# Side-chain swaps in a minibinder against a 3β-hydroxysteroid dehydrogenase

The target was a 3β-hydroxysteroid dehydrogenase/Δ5→4-isomerase from Alphaproteobacteria, possibly a single domain of it. The site was a mostly helical surface, met by the strands and loops of an 87-residue minibinder.

Target sequence: MKVALTGATGLLGRHLVAWLSRRDIPVARIDRSDWDLQDAIAHDRLDQLVHGADVFVHCAARIDLAGPADDGSAWQVLFDSNVRATLNAARWAADRDAHFIFVSSGSVYRDPHARRIDESAETAPGPLGGDYATTKRLAEAGLAELARTSGARVTVLRPSALYGHGLPDDKFLVRMLNDAAAGQNITVTGPKNSIDFVHAHDLSRAILQSAQAAACGVFNISGGDPVSLADLAQEVMSVAGGRGMIETRSGDSPPFTRFDLSSDAARAAFGYAPVVDIATGLEMTLRGQLLPGAA

Starting binder: MKIPIYAVDEEAILDGNIITIPKYPGFKATLTKKDGIFTLKFKDKEIKFDENYIVLIIPDKKGSTIILAFDKKTEKELFLSSKKNKK

The predicted pose of the binder on its target:
């Protein structure tokens, strides 16, 4: 097995590269200098970059929409980066009988606050929608059409809230970890709200398991245990050795659970089960670790 | 005519009402406009859309084609698909 990978320097990609390296699996990395996703790439150029890979893992995506974009140009960049680029690579893979693995998002579900969401749940614009989720939904729809018309071997993975080393510093999880480590108080708004977090190492394991099983279809990949924001803050303080206070403020009424995705289909198809609990995942994030038990 | 129409791996060319893709010489589609409505015809199929659509063409070397048209305002997608037959 030889893997081609986009997004190798991103949050997920760095954990996947580390995992594939630990497993002695050859990787052809496609970074931004090889292919800026908003631009088309010729398939003979992809042939040169991927060196006959059996599996193409598409982790790269554009997620930022900076500033007010009122002329449609920001949408066009996002569409080209996330929809056109995905379907370009998938057409390449289909023409070469390579297994295409697409990292989507749990944000494609219309109701992200439903409980035990399985893959039969409706995908549509919802309260967590926005242009990013729309581009993921469109890419999935194009991939499904490609599989239907050409028999392309496609896997779609819908992670819950992805985290790990490389999560941006402006994300609330990293800010809480840094504040706790600095001995500062942390404030939790809506302490009874819950979120399922999936660690980037667990998603990396799911990617490799689906590739090894040649599993095709759509699969949720979750941490399997939504955690309240109150419990998350306590775990952050414990992991960081923080001596500050946890302050709480009222939030939504009633409280919500977000991204409670069932991974039962992934377990049945390729044996996925999470191994990184929230305490371990927070420690890995704080200490810059890409693999569990590594230093 | 200023509809974003392109293929996944290059730009499509509109010459009059004929859409071609240089790397895929077997591909041809027609695009016409009447009363603000575009009609894209490919083989025995067509889709209709207005100026709010993006059109993405996904050809393959074997002559199969998927055409995705997406309306950003309504967030509705439309597909045309065909598989190459012996002709």
């Amino acid at each position: 097995m030889k893997v081609a990978l986009t997004g190798a320097t991103g949050l997920l990609g760095r954990h996947l590269v580390a995992w594939l390296s630990r497993r002695d699996i050859p990787v052809a990395r496609i970074d931004r200098s090889d292919w800026d996703l908003q631009d088309a790439i010729a398939h003979d150029r992809l042939d040169q970059l991927v060196h006959g890979a059996d599996v193409f893992v598409h982790c790269a995506a554009r997620i930022d929409l900076a500033g007010p974009a009122d002329d449609g140009s920001a949408w066009q960049v996002l569409f080209d980066s996330n929809v056109r680029a995905t379907l370009n690579a998938a057409r390449w893979a289909a023409d070469r009988d390579a297994h295409f693995i697409f990292v989507s998002s749990g944000s494609v579900y219309r109701d992200p606050h439903a409980r035990r969401i399985d893959e039969s749940a409706e995908t549509a614009p919802g309260p967590l929608g926005g242009d990013y989720a729309t581009t993921k939904r469109l890419a999935e729809a194009g991939l499904a059409e490609l599989a239907r018309t050409s028999g392309a071997r496609v896997t779609v993975l819908r992670p819950s809230a992805l985290y790990g080393h490389g999560l941006p510093d402006d994300k609330f999880l990293v800010r809480m970890l840094n504040d706790a480590a600095a001995g500062q108080n942390i404030t939790v708004t809506g302490p009874k709200n819950s979120i399922d977090f999936v660690h980037a190492h667990d998603l990396s394991r799911a990617i490799l398991q689906s590739a090894q099983a040649a599993a095709c279809g759509v699969f949720n990949i979750s941490g399997g245990d939504p955690v309240s924001l109150a419990d998350l803050a306590q775990e952050v303080m414990s992991v960081a050795g923080g001596r500050g206070m946890i302050e709480t403020r009222s939030g939504d009424s009633p409280p919500f659970t977000r991204f409670d995705l069932s991974s039962d289909a992934a377990r049945a198809a390729f044996g996925y089960a999470p191994v990184v609990d929230i305490a371990t995942g927070l420690e890995m994030t704080l200490r810059g670790q890409l693999l569990p038990g590594a230093a | 005519m200023k509809i974003p129409i392109y293929a996944v791996d290059e730009e499509a060319i509109l010459d009059g009402n004929i859409i071609t893709i240089p790397k895929y010489p077997g591909f041809k589609a027609t695009l016409t406009k009447k009363d603000g409505i575009f009609t894209l015809k490919f083989k025995d199929k067509e889709i209709k859309f207005d100026e709010n659509y993006i059109v993405l063409i996904i050809p393959d070397k074997k002559g199969s084609t998927i055409i995705l048209a997406f309306d950003k305002k309504t967030e509705k997608e439309l597909f045309l698909s065909s598989k190459k037959n012996k002709k």

All structures and outcomes here came from computer prediction, with nothing measured in a lab. Each candidate was made from the running best and compared with it, and its swaps, all in the binder, were dropped unless noted as carried forward.

## A7Q + E11Q + F70E + E75I

Binder A7 made a backbone hydrogen bond to target R84, which E11 grazed. F70 lay against target W75, T134 and L138, while binder E75 touched P125 and hydrogen-bonded to T134 and R137. In this variant, the binder's predicted hold was far weaker. No reliable pose emerged. Putting an acid in F70's hydrophobic setting was a plausible cause, though no swap was isolated.

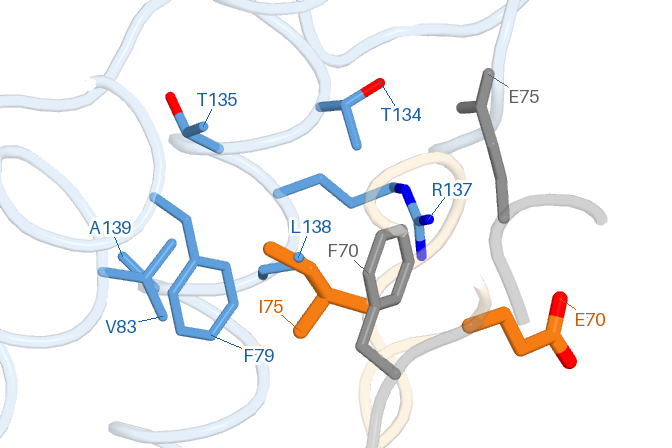
E75I and F70E, overlaid on the earlier pose near target T134, R137 and L138, with old side chains gray, new ones orange and target residues blue. Each close-up shows one of several predicted models, with close polar atoms joined by dashes; only those that persist from model to model count as bonds in the text.

## Y6K

Binder Y6 hydrogen-bonded to target Q76 and D80 and rested on R84. Predicted affinity was higher than the running best's, and the swap was carried forward. K6 formed a salt bridge with D80 and still lay along R84, despite their like charges. A flexible, charged side chain probably suited this spot between an acid and a base better than a ring did.

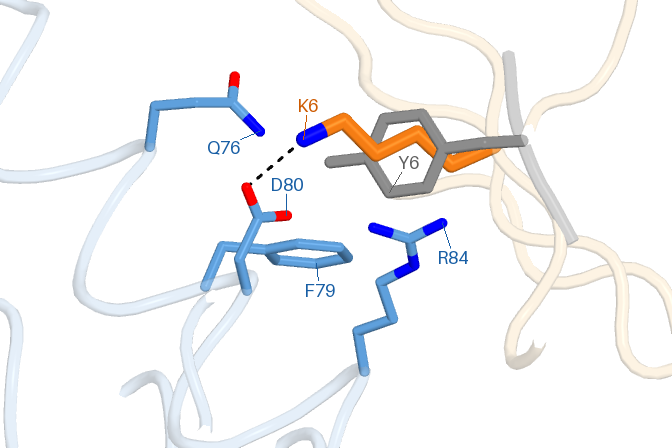
Y6K beside target Q76, D80 and R84.

## I54G + L56K + I66L + F70D

Binder I54 touched target W75 and F79, L56 touched F79 and R84, I66 touched E145 and L146, and F70 touched W75, T134 and L138. Modelled affinity worsened sharply. The binder could not be placed with confidence. Together, the swaps removed one hydrophobic side chain and replaced two with charges, which likely spoiled the nonpolar face.

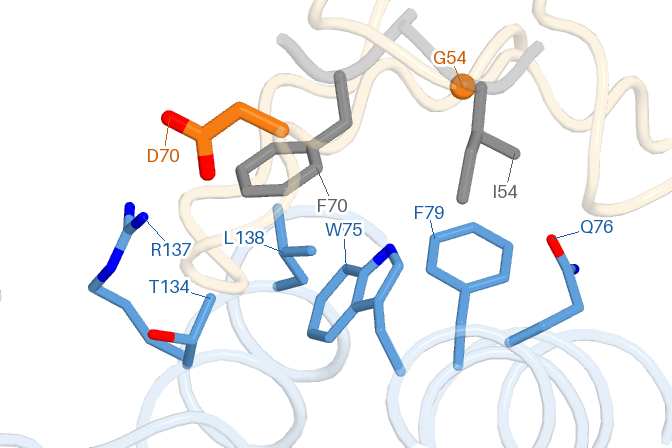
F70D and I54G, overlaid on the earlier pose near target W75, F79 and L138.

## S81E

Binder S81 hydrogen-bonded to target E145 and R148. With the swap, the predicted hold was weaker. E81 gained a salt bridge with R148 and contact with T149, but lost the bond to E145, and packing shifted around binder L56, I66 and F70. An acid so near target E145 may have cost more than the salt bridge returned.

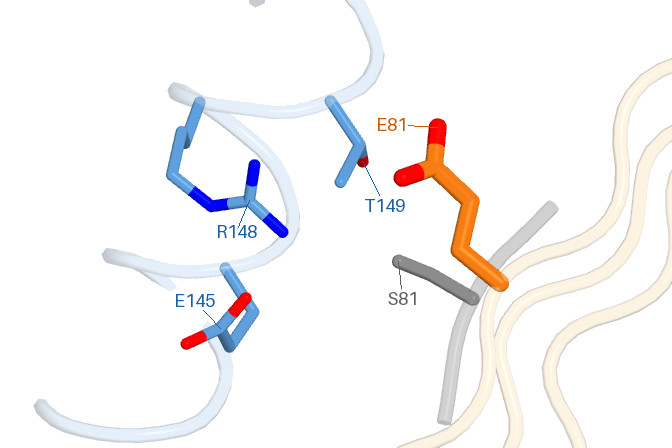
S81E with target E145, R148 and T149.

## A7D + I58W + F70W + K72L

Binder A7 bonded to target R84 through its backbone, I58 lay on L87 and R91, F70 met W75, T134 and L138, and K72 touched W75 and paired with D131. Computed affinity was far lower than the running best's. The pose shifted: binder W58 reached target L146, but W70 kept only L138, and L72 could not pair with D131. Two bulky rings may have displaced the binder, though the swaps' effects could not be separated.

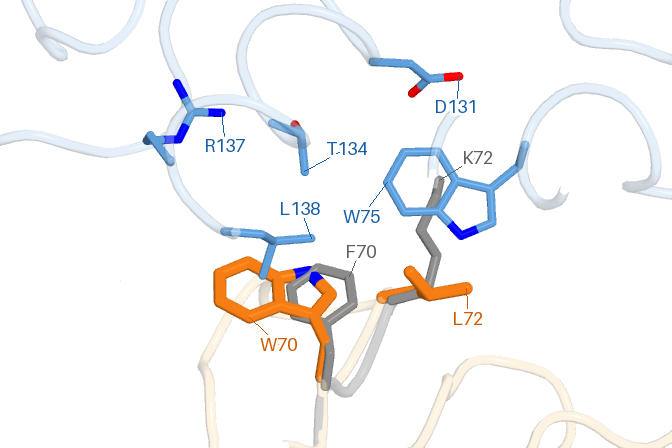
F70W and K72L near target W75, D131 and L138.

## I54N

Binder I54 rested against target W75 and F79. Predicted affinity improved, and the swap was carried forward. N54 stayed on F79 and added hydrogen bonds to W75 and Q76. The amide seemed to satisfy polar groups at the rim of the aromatic patch, which isoleucine could not do.

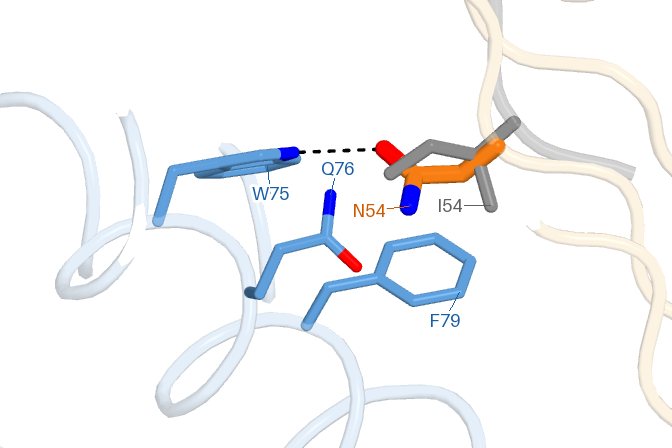
I54N with target W75, Q76 and F79.

## L14I

Binder L14 had no lasting contact with the target. The variant's modelled hold was essentially unchanged. I14 also stayed clear, so this conservative swap presumably had little to act on.

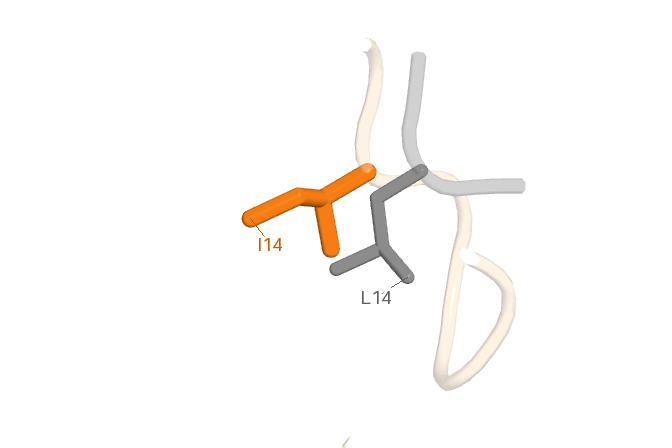
L14I, with no target residue near enough to draw.

## V8H + P59N + F70I + E75F

Binder V8 sat on target L87 and N88, with a backbone hydrogen bond to N88. P59 brushed R91, F70 covered W75, T134 and L138, and E75 touched P125. Against the running best, predicted affinity was much lower. With no dependable pose, the cause stayed open, although disturbing the packing at both V8 and F70 could have contributed.

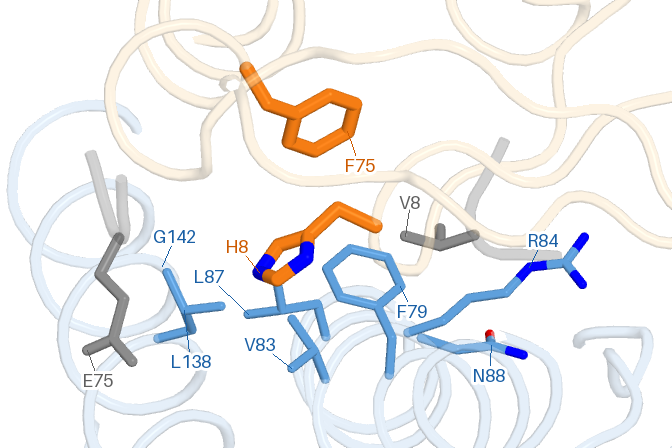
V8H and E75F, overlaid on the earlier pose near target L87, N88 and L138.

## V8M + Y24N + L56V + L68I

Binder V8 contacted target L87 and N88, and L56 contacted R84. Y24 only skimmed target H43, as L68 did V83 and L87. Computed affinity worsened greatly. M8 left L87 for R91 while keeping N88, V56 touched F79 and R84, N24 lost contact, and I68 remained marginal. Binder F79 also lost target G142, and S81 its bond to R148. These modest changes did not clearly explain so large a drop.

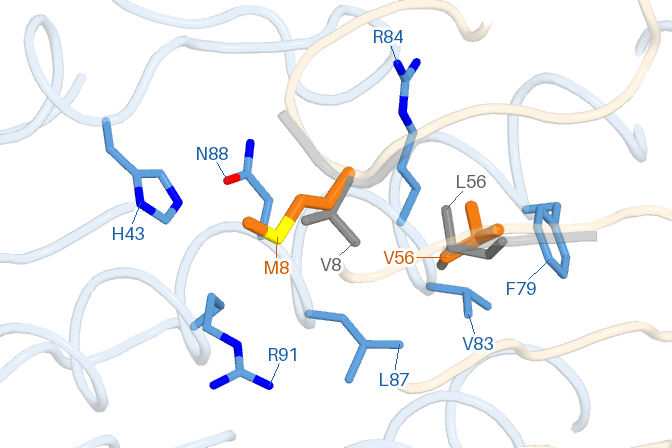
V8M and L56V near target F79, R84, L87, N88 and R91.

## E11Y + F70M + K72V + F79H

Binder E11 formed a salt bridge with target R84, and K72 one with D131 while touching W75. Binder F70 lay on W75, T134 and L138, and binder F79 on A141, G142 and E145. The predicted hold was much weaker. The model settled on no trustworthy pose. Removing both charge pairs and both phenyl rings at once was probably too much.

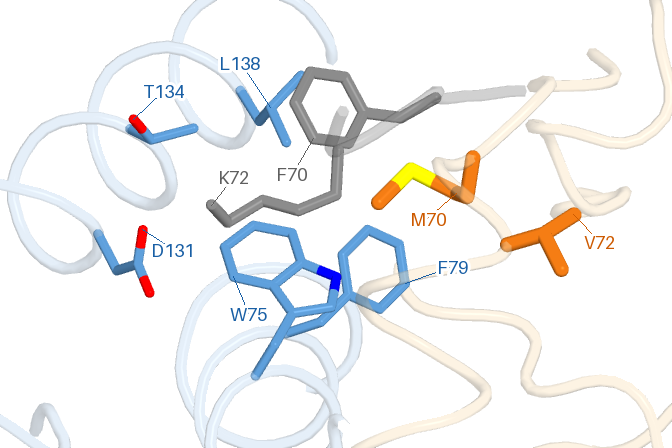
F70M and K72V, overlaid on the earlier pose near target W75, D131 and L138.

## K6E

Binder K6 paired with target D80 and lay along R84. Modelled affinity was similar to the running best's. E6 paired with R84 instead and hydrogen-bonded to Q76, while sitting near the like charge of D80. Either charge apparently found one partner and one repulsive neighbour here.

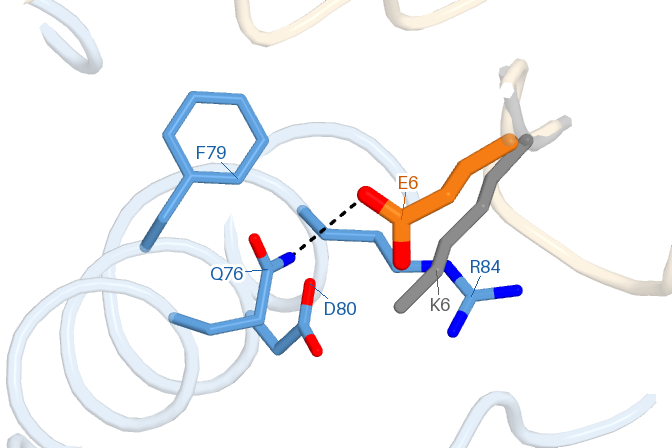
K6E beside target Q76, D80 and R84.

## D9E + E10D + N54I + F79V

Binder D9 lightly touched the target's A40–H43 stretch and N88, and E10 made a backbone hydrogen bond to R84. N54 bonded to W75 and Q76 and touched target F79, while binder F79 lay on A141, G142 and E145. Predicted affinity was roughly maintained. E9 gained contact with A42 and a hydrogen bond to the H43 backbone. D10 and I54 lacked their predecessors' hydrogen bonds, and V79 kept only E145. The gains at E9 may have offset those losses.

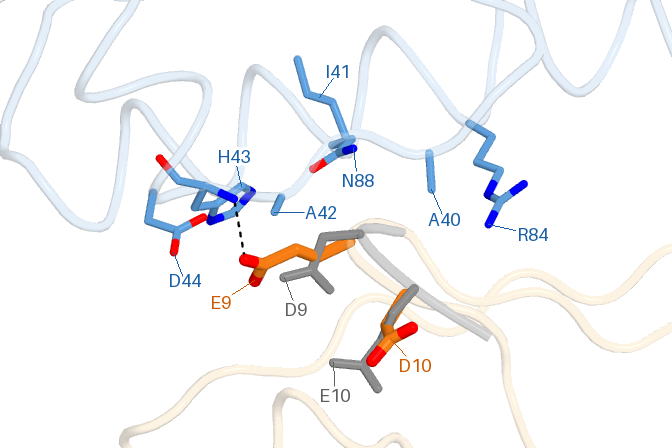
D9E and E10D near target A42, H43 and R84.

## I58Q

Binder I58 leaned on target L87. In this variant, the computed hold was weaker. Q58 hydrogen-bonded to the L87 backbone and touched R91, while binder V8 lost its backbone bond to N88. A polar amide was likely a poor substitute for hydrophobic cover over L87.

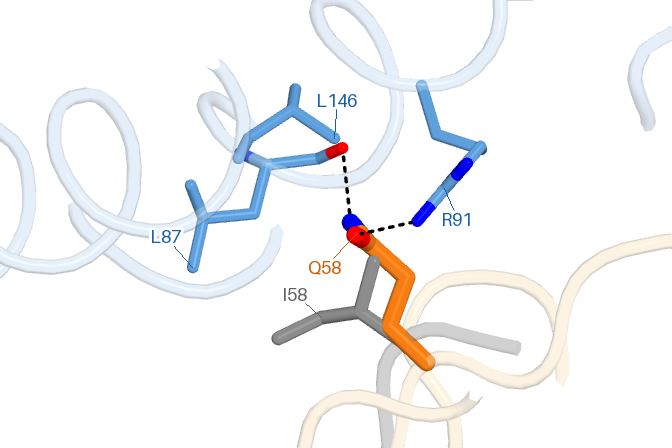
I58Q with target L87, R91 and L146.

## S82I

Binder S82 made no persistent target contact. Predicted affinity was about level with the running best's. I82 made none either. Neighbouring S81 lost its hydrogen bond to target R148, suggesting that this bond mattered little.

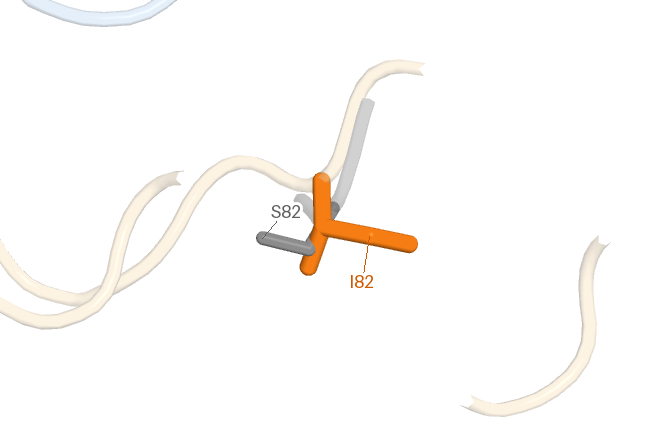
S82I, with no target residue within drawing range.

## E11D + L56W + F70Y + S81P

Binder E11 paired with target R84, which L56 also touched. F70 met W75, T134 and L138, and S81 bonded to E145 and R148. Modelled affinity worsened markedly. W56 and Y70 kept the old contacts and each added target F79, but D11 lost touch and P81 only grazed R148. Backbone bonds from binder V8 to N88 and from E10 to R84 also vanished. The added bulk may have pried that loop away, though no single swap could be blamed.

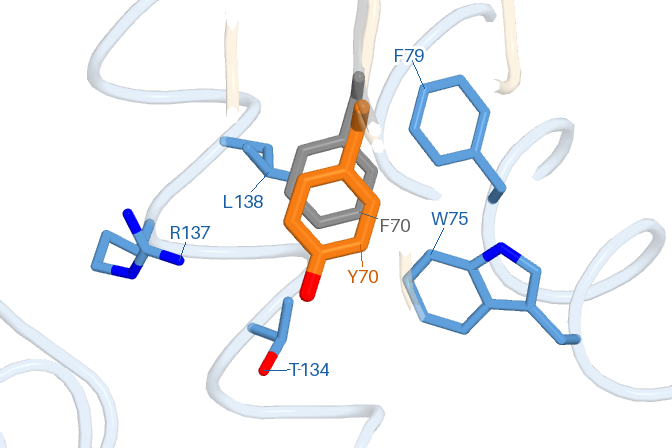
F70Y among target W75, F79, T134 and L138.

## K72V

Binder K72 lay on target W75 and formed a salt bridge with D131. The variant's predicted hold was weaker. V72 still touched W75, so the missing charge pair was the likeliest cause.

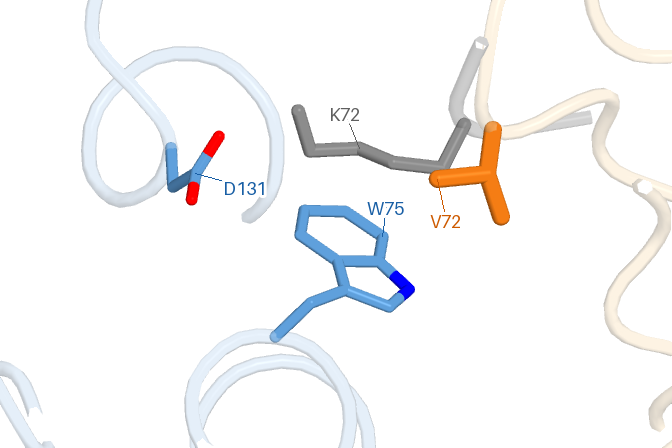
K72V with target W75 and D131.

## E10S + I58M + E77L + K83E

Binder E10 bonded to target R84 through its backbone, I58 touched L87, E77 touched L138, and K83 had no stable contact. Computed affinity was higher than the running best's, and all four swaps were carried forward. S10 kept the backbone bond, M58 spanned L87 and L146, L77 rested on A141, and E83 brushed T149 and S150. Elsewhere, binder P4, L56 and K61 gained contacts with target Q76, V83 and D95, respectively, while the N54–W75 hydrogen bond and D60–R91 salt bridge were among those lost. Broader hydrophobic cover plausibly helped, but the credit belonged to the set.

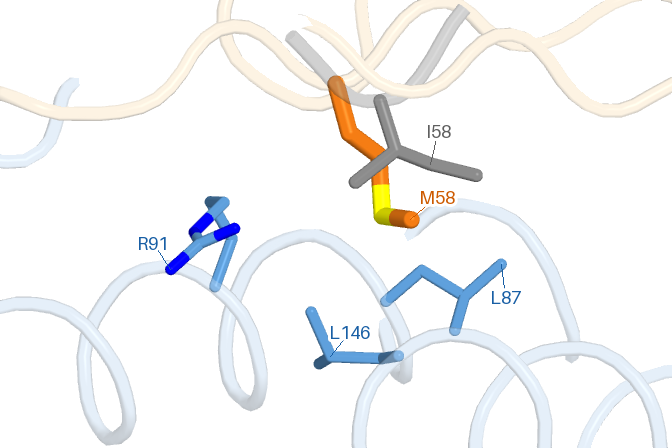
I58M with target L87, R91 and L146.

## The resulting design

The overall best carried Y6K + E10S + I54N + I58M + E77L + K83E. It was predicted to bind far better than the start, with a confidently modelled interface.

Final binder: MKIPIKAVDSEAILDGNIITIPKYPGFKATLTKKDGIFTLKFKDKEIKFDENYNVLIMPDKKGSTIILAFDKKTEKLLFLSSEKNKK

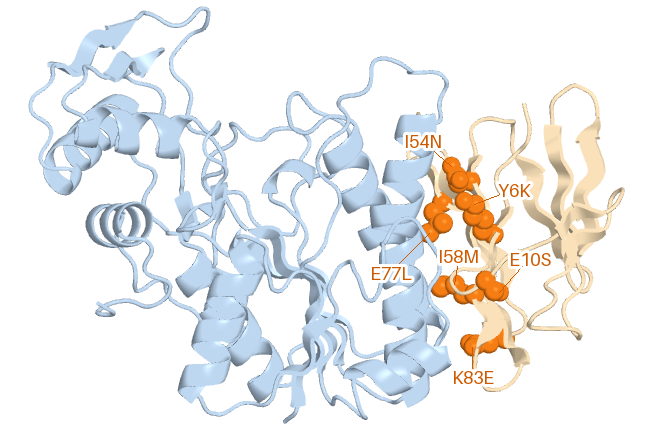
The final complex, with the target pale blue, the binder pale orange and side chains that differ from the start as orange spheres.

## What this target wants

The predictions favored a hydrophobic centre, with binder V8, L56, M58, I66 and F70 covering target F79, V83, L87, L138 and L146. Position 58 did better with a nonpolar side chain than with glutamine. Every candidate that replaced F70 fared far worse, but always alongside other swaps, so keeping phenylalanine was prudent rather than proven.

Around that centre, the predictions favored lysine or glutamate at binder position 6, facing target D80 and R84, asparagine at 54 near Q76, and lysine at 72 for D131. Backbone bonds from binder positions 7, 8 and 10 held target R84 and N88, and binder E75 paired with R137.

The predictions argued against an acid at binder position 81, losing the charge at 72, and combining several swaps that added bulk or charge to the centre. The swaps at 14 and 82, which lacked steady target contact, made little difference.